# Designing a minibinder for 7,8-dihydroneopterin aldolase

On 7,8-dihydroneopterin aldolase from Bacteroidales, a strand bearing a phenylalanine lies near a short helix and a loop, forming a patch of hydrophobic and charged side chains. Our 63-residue minibinder covers this surface with two helices and its N-terminal loop.

Target sequence: MKTEIVINDMEFFAYHGFYPVEQKVGCRYTVDLTMRLKTDALESDRLSDTLNYEEVYRAVREEMEKPSKLIEHVAKRILERLRGDFPIIEGMTLQLYKHNPPLGGQVGKVSVRLTD

Starting binder: QPLNLKDMTPEELRQLFLKAIEKVKDDYKKATPEEREFIIQALYNAFKDLDFYDPEDIKKQLQ

Co-folded model of the target and the binder:
Amino acid sequence: MKTEIVINDMEFFAYHGFYPVEQKVGCRYTVDLTMRLKTDALESDRLSDTLNYEEVYRAVREEMEKPSKLIEHVAKRILERLRGDFPIIEGMTLQLYKHNPPLGGQVGKVSVRLTD
Amino acid sequence: QPLNLKDMTPEELRQLFLKAIEKVKDDYKKATPEEREFIIQALYNAFKDLDFYDPEDIKKQLQ
């Protein structure tokens, strides 16, 4: 049996941006996360033997609270943090959306997707 | 600073917006016309999907 855990629509107001004024104003972000667990992860009914979703969300939030210039860098930092904190995760797909980016035109969102 | 806008009250959202205004007010006063336009766009785009404020008021708030 293959197990994927999905946490979608983790919403943040955060202060990433290449221009200094972006880091002062803030912006809306969404994180979608799919995590594939190692094959034996759900053989017991113990919290210590499975993924704690609350701890995953907290790790994502903590990385989102650290401003960066590029959303690609934020996404990479989240992926590395989750890989390090949760060895039960065999692979993951992370998508980070920046809503209403100030690009000089009407763009609803820009996003990056990382798969490892 | 608040990280989840959907859980905020209208007053909390208004305070977030006013705080953003105060953070960039000096930048706006010192800015060229082109930089002022970017500051207004950044503020508008960050908050335009919220139902608590009038976007036309951004320039007045920055004065």

All structures and binding effects here are computed rather than measured, so they may be mistaken. Each trial mutates the binder and is compared with the parent sequence, the best design up to that point.

1. What do Leu16Met and Leu43Trp do, replacing leucines that rest on target Phe13 and Val25, respectively? Predicted affinity is much lower. The binder can no longer be placed reliably on the target, so there are no contacts to interpret. Tryptophan may be too bulky here, though the methionine could also contribute.

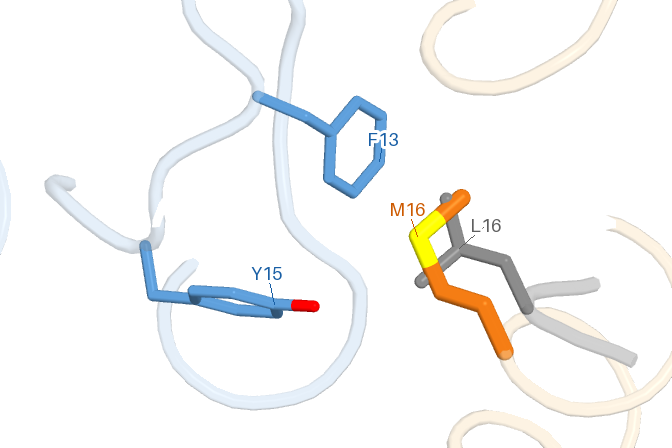
Leu16Met near target Phe13 and Tyr15, with the old side chain in gray, the new one in orange and target residues in blue. These views use one predicted model apiece and draw its polar contacts as dashes; only those that persist from model to model count as bonds in the text.

2. How does the binder fare with Pro2Val, where proline grazes target Phe13, and Asp49Glu, where aspartate forms a salt bridge with target Arg28 and a hydrogen bond with target Asn100? Predicted affinity is higher, and both mutations enter the parent sequence. Val2 settles against target Phe12, Ala14, Arg61, Met64 and Glu65. Glu49 keeps both polar interactions and also lies against the arginine, although binder Lys48 eases away from target Asn100. Better packing at either mutated site could explain the gain.

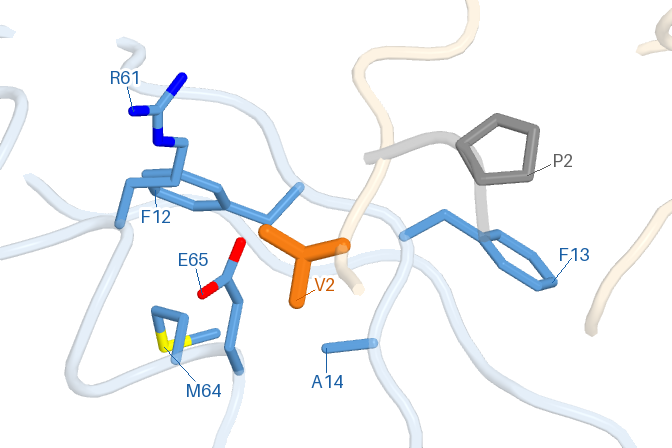
Pro2Val among target Phe12, Phe13, Ala14, Arg61, Met64 and Glu65, with the old binder overlaid on the new pose.

3. What happens with Leu43Phe and Phe47His, at second-helix positions touching target Val25 and Phe13, respectively? The pair lowers predicted affinity. Phe43 still meets the valine, but His47 only brushes the target. Trading a hydrophobic ring for a smaller, more polar one probably weakens the packing around target Phe13.

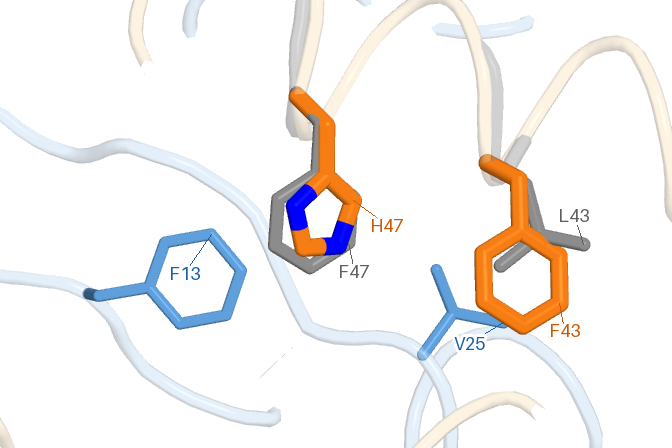
Leu43Phe and Phe47His beside target Phe13 and Val25.

4. Binder Lys6 forms a salt bridge with target Glu11, and binder Lys23 leans on target Lys24, so what follows from Lys6Glu and Lys23Tyr? Predicted affinity is far lower. Tyr23 preserves the contact with the lysine, while Glu6 loses the salt bridge and hardly reaches target Glu11. Bringing two negative charges together is a likely cause.

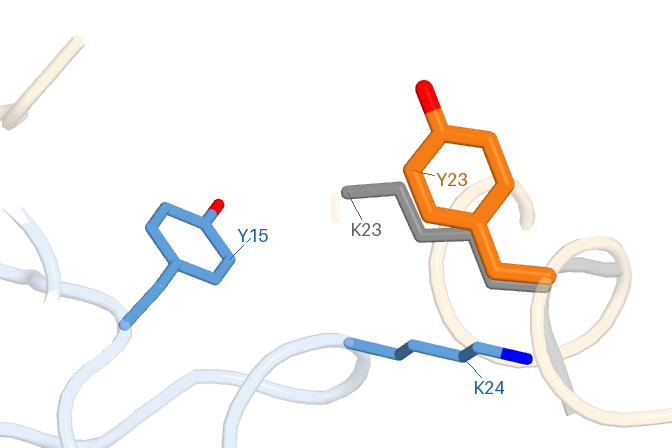
Lys23Tyr with target Tyr15 and Lys24.

5. What about Asn4Ser, at a light contact with target Glu11, together with Ile39Tyr, where isoleucine sits against target Val21? The result is much lower predicted affinity. Ser4 stays marginal and Tyr39 still touches the valine. Some contacts appear elsewhere, but binder Lys6 loses its salt bridge and binder Val2 leaves target Arg61. The large tyrosine may shift how the binder sits.

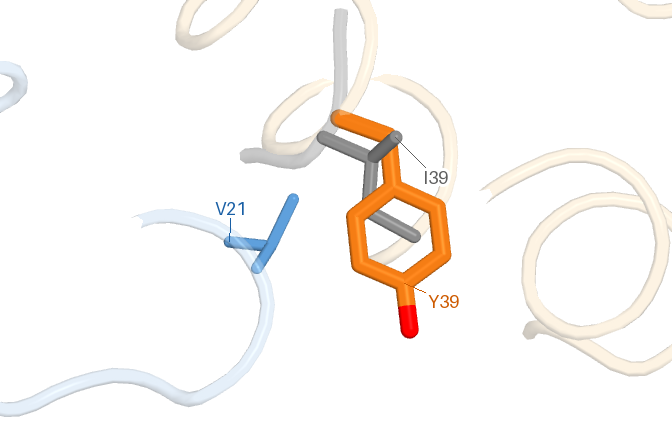
Ile39Tyr next to target Val21.

6. Do Gln1Thr and Leu3Val matter, given that glutamine skims target Phe13, Tyr15 and Glu65 and leucine shares a backbone hydrogen bond with target Phe13? Predicted affinity is essentially unchanged, and the parent sequence stays. Thr1 remains peripheral, and binder Val2 gains contact with the phenylalanine. Val3 keeps the hydrogen bond, as expected for an interaction between main chains.

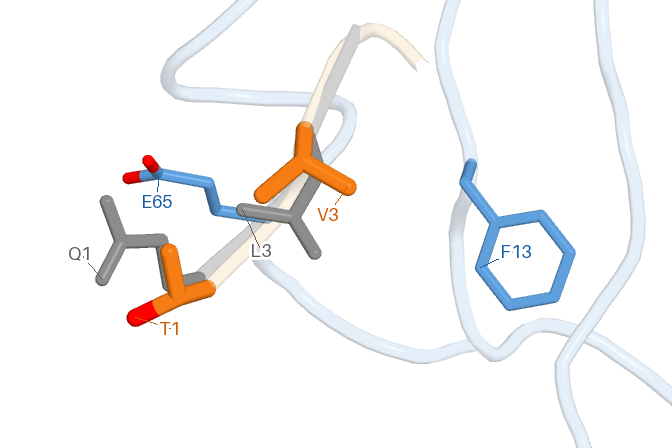
Gln1Thr and Leu3Val with target Phe13 and Glu65.

7. What comes of Leu3Lys, at that same backbone link, plus Lys48Gln, where lysine scarcely reaches target Asn100? Predicted affinity is lower. The backbone bond survives, and Gln48 even adds packing and a hydrogen bond to the asparagine. These contacts do not explain the decline.

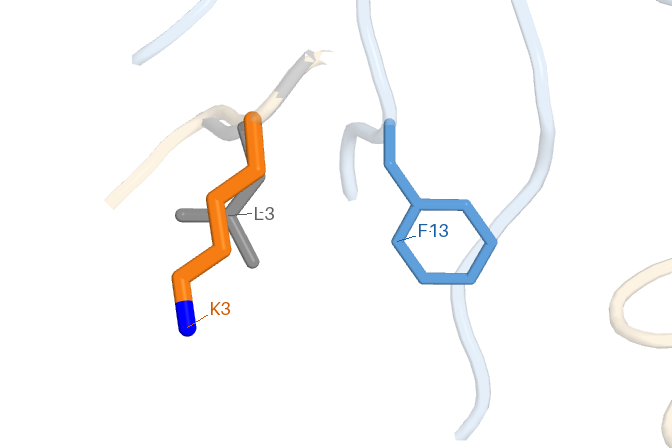
Leu3Lys beside target Phe13.

8. How do Gln1His, at the loosely engaged N-terminus, and Asp27Met, at a salt bridge to target Lys24, affect the design? Together they give lower predicted affinity. His1 makes little contact, while Met27 lies against target Pro20, Val21 and Lys24, and several other contacts rearrange. The added hydrophobic contact may not repay the lost charge pair.

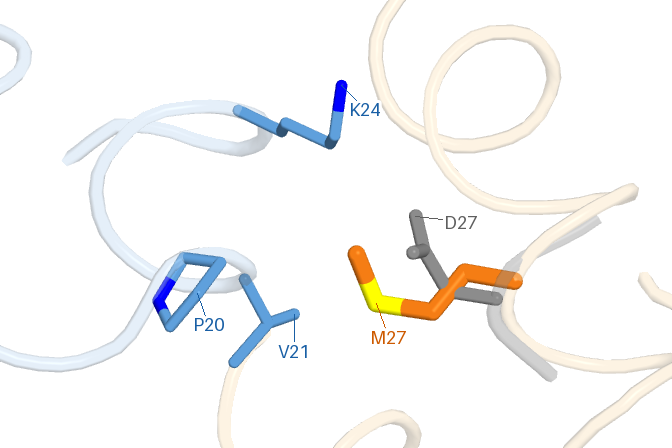
Asp27Met with target Pro20, Val21 and Lys24.

9. What if Asp27Met, again replacing the partner of target Lys24, comes with Leu3Met at the backbone link to target Phe13? Predicted affinity is much lower. Met3 holds the backbone bond and Met27 touches target Val21 and Lys24, but the salt bridge is gone. Its loss plausibly hurts in both Asp27Met trials, though the contacts leave the steeper drop here unexplained.

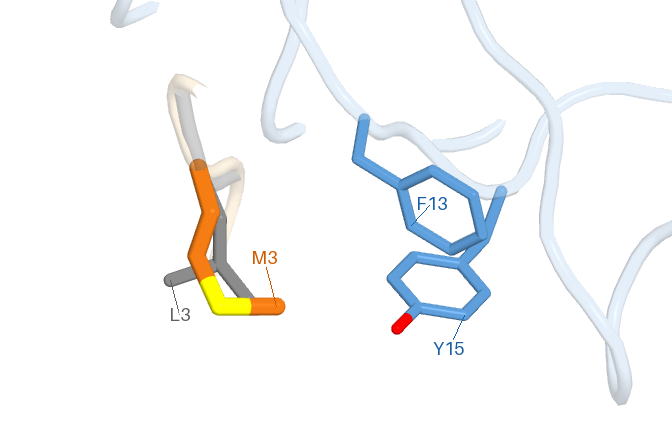
Leu3Met near target Phe13 and Tyr15.

10. What is the effect of Gln1Met, at the edge of the interface, and Phe38Ile, where the ring spans target Tyr19, Val21, Glu22 and Pro102? This variant has far lower predicted affinity. Met1 remains peripheral, Ile38 only grazes the valine, and binder Lys6 loses its salt bridge. Isoleucine probably lacks the reach to connect the target's short helix and neighboring loop.

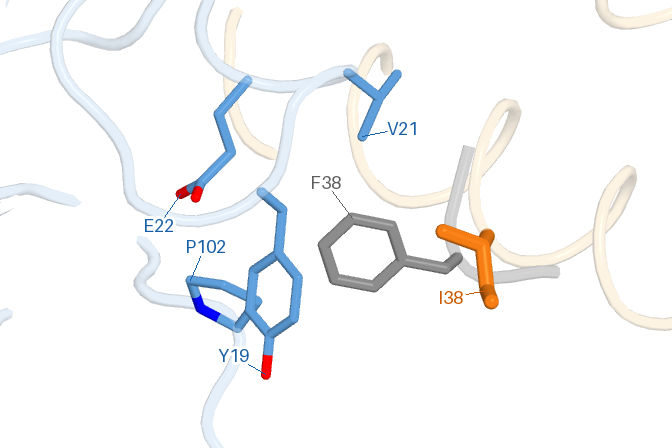
Phe38Ile among target Tyr19, Val21, Glu22 and Pro102.

11. Binder Leu3 holds target Phe13 through its backbone, and binder Ala42 lightly brushes target Val25 and Pro102, so what do Leu3Tyr and Ala42Leu bring? They give higher predicted affinity, and both join the parent sequence. Tyr3 keeps the backbone bond and lays its ring against target Phe13 and Tyr15. Leu42 reaches target Val21, Glu22, Val25 and Pro102. Both appear to cover underused hydrophobic surface, but their contributions cannot be separated.

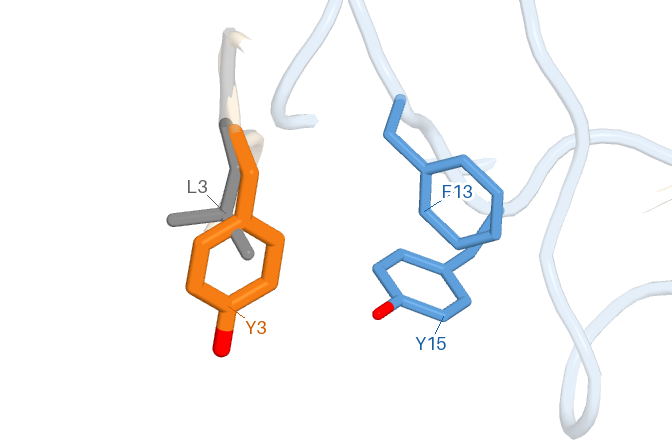
Leu3Tyr alongside target Phe13 and Tyr15.

12. What changes with Tyr3Phe and Phe47Tyr, when both original rings touch target Phe13 and the first also meets target Tyr15? Predicted affinity stays about level, so neither is kept. Phe3 retains the backbone bond and the tyrosine contact but no longer packs against target Phe13. Tyr47 keeps its contact and adds packing on target Val25, with a hydrogen bond to that residue's backbone. Either ring may suit both sites, or small effects may cancel.

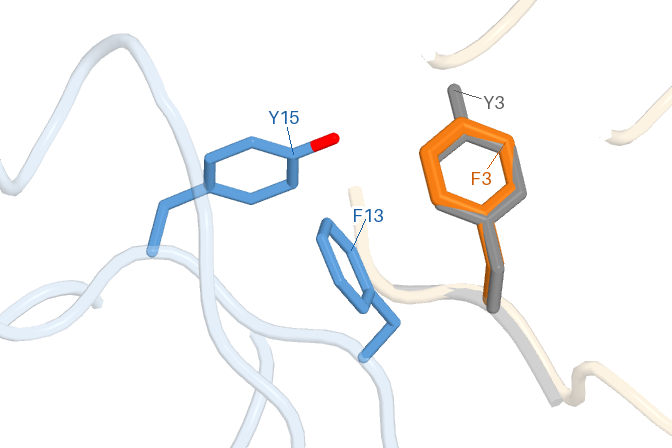
Tyr3Phe with target Phe13 and Tyr15.

13. How does the design respond to Tyr3Asp and Lys6Leu, which replace the ring on target Phe13 and Tyr15 and the charge paired with target Glu11? Predicted affinity is much lower. Asp3 keeps only the backbone bond, and Leu6 finds no lasting contact. Losing aromatic packing and a salt bridge together probably loosens the N-terminal loop.

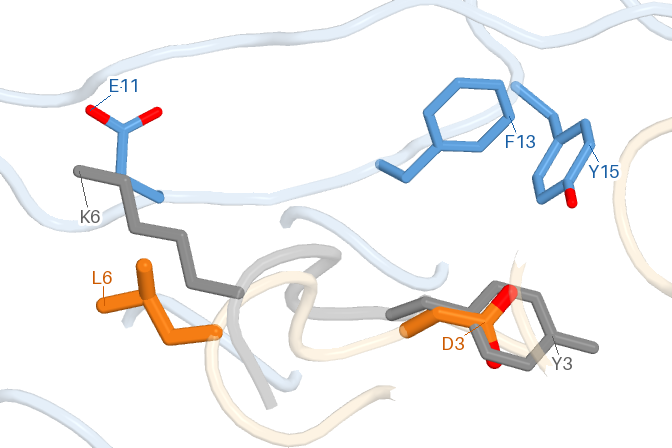
Tyr3Asp and Lys6Leu near target Glu11, Phe13 and Tyr15.

14. What about Val24Trp and Asp27Leu, where valine touches target Lys24 and aspartate pairs with that lysine while contacting target Val21? Far lower predicted affinity follows, and no dependable bound arrangement emerges. Crowding by tryptophan and removal of the salt bridge are both plausible causes, but there are no contacts to confirm either.

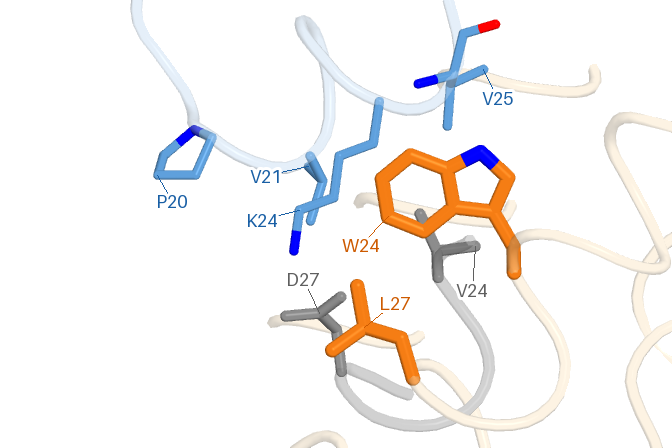
Val24Trp and Asp27Leu with target Pro20, Val21, Lys24 and Val25.

15. Where do Asp27Asn and Phe38Ala lead, replacing the charged partner of target Lys24 and the ring against target Tyr19, Val21 and Pro102? Predicted affinity is lower. Asn27 makes a hydrogen bond in place of the salt bridge, while Ala38 has no consistent contact. This fits earlier hints that the charge and the ring are useful, without isolating either.

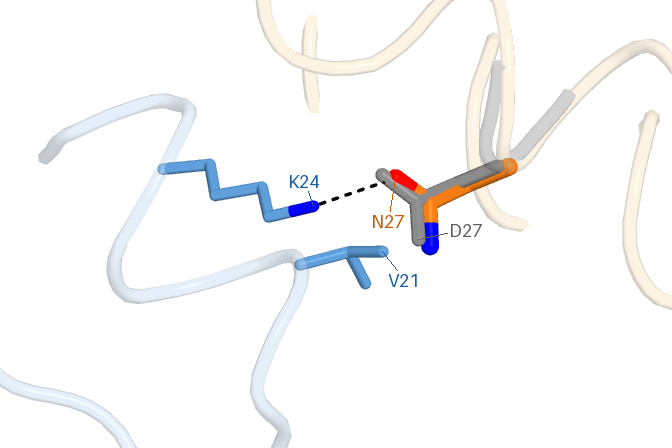
Asp27Asn beside target Val21 and Lys24.

16. Binder Asn45 hydrogen-bonds with target Asn100 and binder Phe47 rests on target Phe13, so how do Asn45Leu and Phe47Tyr fare? There is little change in predicted affinity, and the parent sequence is retained. Leu45 gives up the side-chain hydrogen bond, keeps the one from its backbone and gains contact with target Pro102. Tyr47 again bonds to the backbone of target Val25. Some packing is lost elsewhere, so gains and losses may balance.

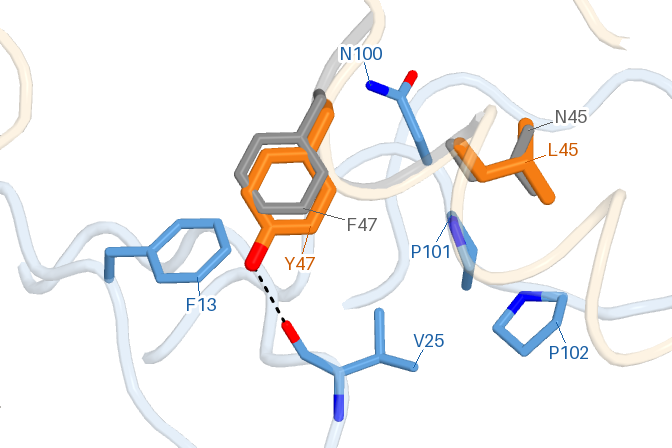
Asn45Leu and Phe47Tyr with target Phe13, Val25, Asn100 and Pro102.

17. What happens when Leu42Ala and Ala46Leu swap a leucine touching target Val21, Glu22, Val25 and Pro102 with an alanine touching target Phe13? The swap leaves predicted affinity much lower. Ala42 retains only target Val21. Leu46 reaches target Phe13, Val25 and Cys27, but binder Phe47 loses its hold on the phenylalanine. The swap likely opens a gap at one site and crowds the other.

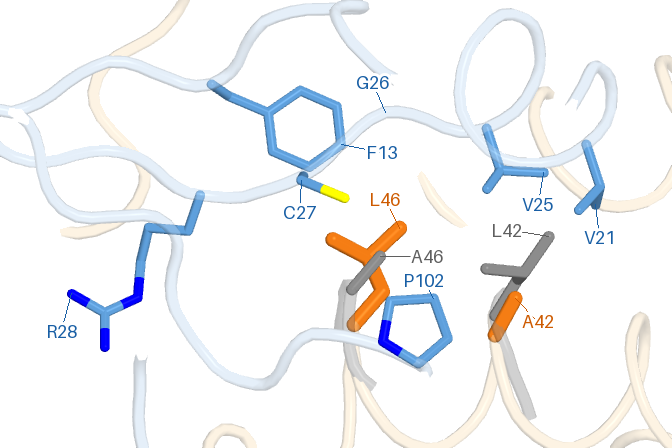
Leu42Ala and Ala46Leu among target Phe13, Val21, Val25, Cys27 and Pro102.

18. What do Phe47Met and Glu49Tyr do, replacing a ring against target Phe13 and the polar partner of target Arg28 and Asn100? Predicted affinity comes out lower. Met47 makes no stable contact, and Tyr49 leans on the arginine without the salt bridge or the hydrogen bond to the asparagine. Either the missing ring or the missing carboxylate could account for the decline.

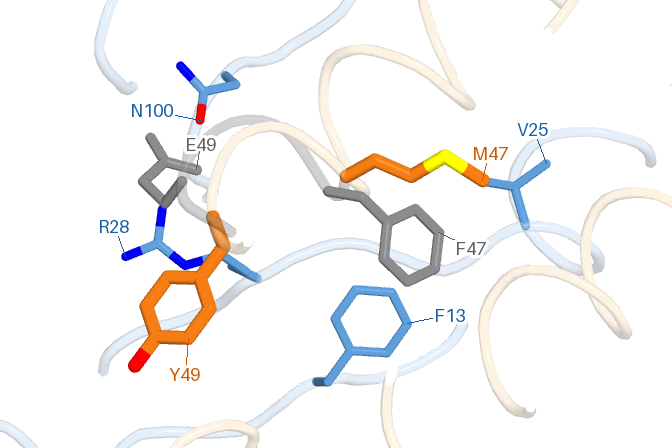
Phe47Met and Glu49Tyr with target Phe13, Val25, Arg28 and Asn100.

19. How do Ala46Leu and Lys48Arg play out, at positions resting on target Phe13 and Asn100, respectively? Predicted affinity is far lower. Leu46 touches the phenylalanine, but binder Phe47 again loses that contact. Arg48 only skims target Asn100 and Gln106, and binder Asn45 loses the hydrogen bond from its backbone. Both Ala46Leu trials suggest that extra bulk here displaces the neighboring ring.

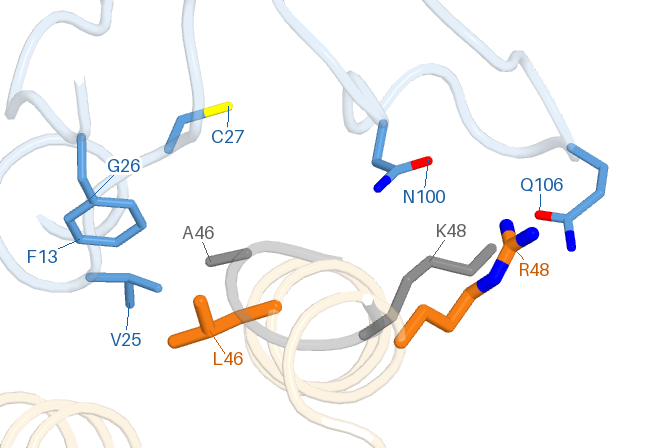
Ala46Leu and Lys48Arg near target Phe13, Val25, Asn100 and Gln106.

The best design comes from trial 11 and carries Pro2Val, Leu3Tyr, Ala42Leu and Asp49Glu. Its predicted affinity is much higher than that of the starting binder, and its interface is modelled with confidence.

Final binder: QVYNLKDMTPEELRQLFLKAIEKVKDDYKKATPEEREFIIQLLYNAFKELDFYDPEDIKKQLQ

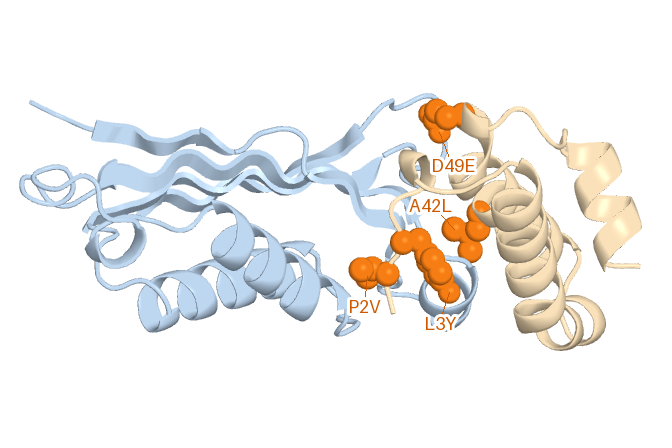
The final complex, with the target in pale blue, the binder in pale orange and side chains that differ from the start as orange spheres.

What does this target want from a binder? Because the mutations come in pairs, preferences at single positions are inferences. The predictions favor close hydrophobic cover of target Phe13 and of the patch formed by target Val21, Val25 and Pro102. In the binder's N-terminal loop, that means valine at position 2 and tyrosine or phenylalanine at 3, where a ring adds packing to the backbone hydrogen bond. In its second helix, it means phenylalanine at 38, leucine at 42, a small alanine at 46, and phenylalanine or tyrosine at 47.

Around this core, the predictions favor complementary charges: binder Lys6 with target Glu11, binder Asp27 with target Lys24, and binder Glu49 with target Arg28. Binder positions 45 and 49 also hydrogen-bond with target Asn100, and 45 appears to accept leucine as well as asparagine.

The changes to avoid, on these predictions, are removing those charges, giving up the rings at binder positions 3, 38 and 47, and adding bulk at 24, 39, 43 or 46. Larger side chains seem most useful where they reach uncovered surface while leaving the existing salt bridges and ring contacts in place.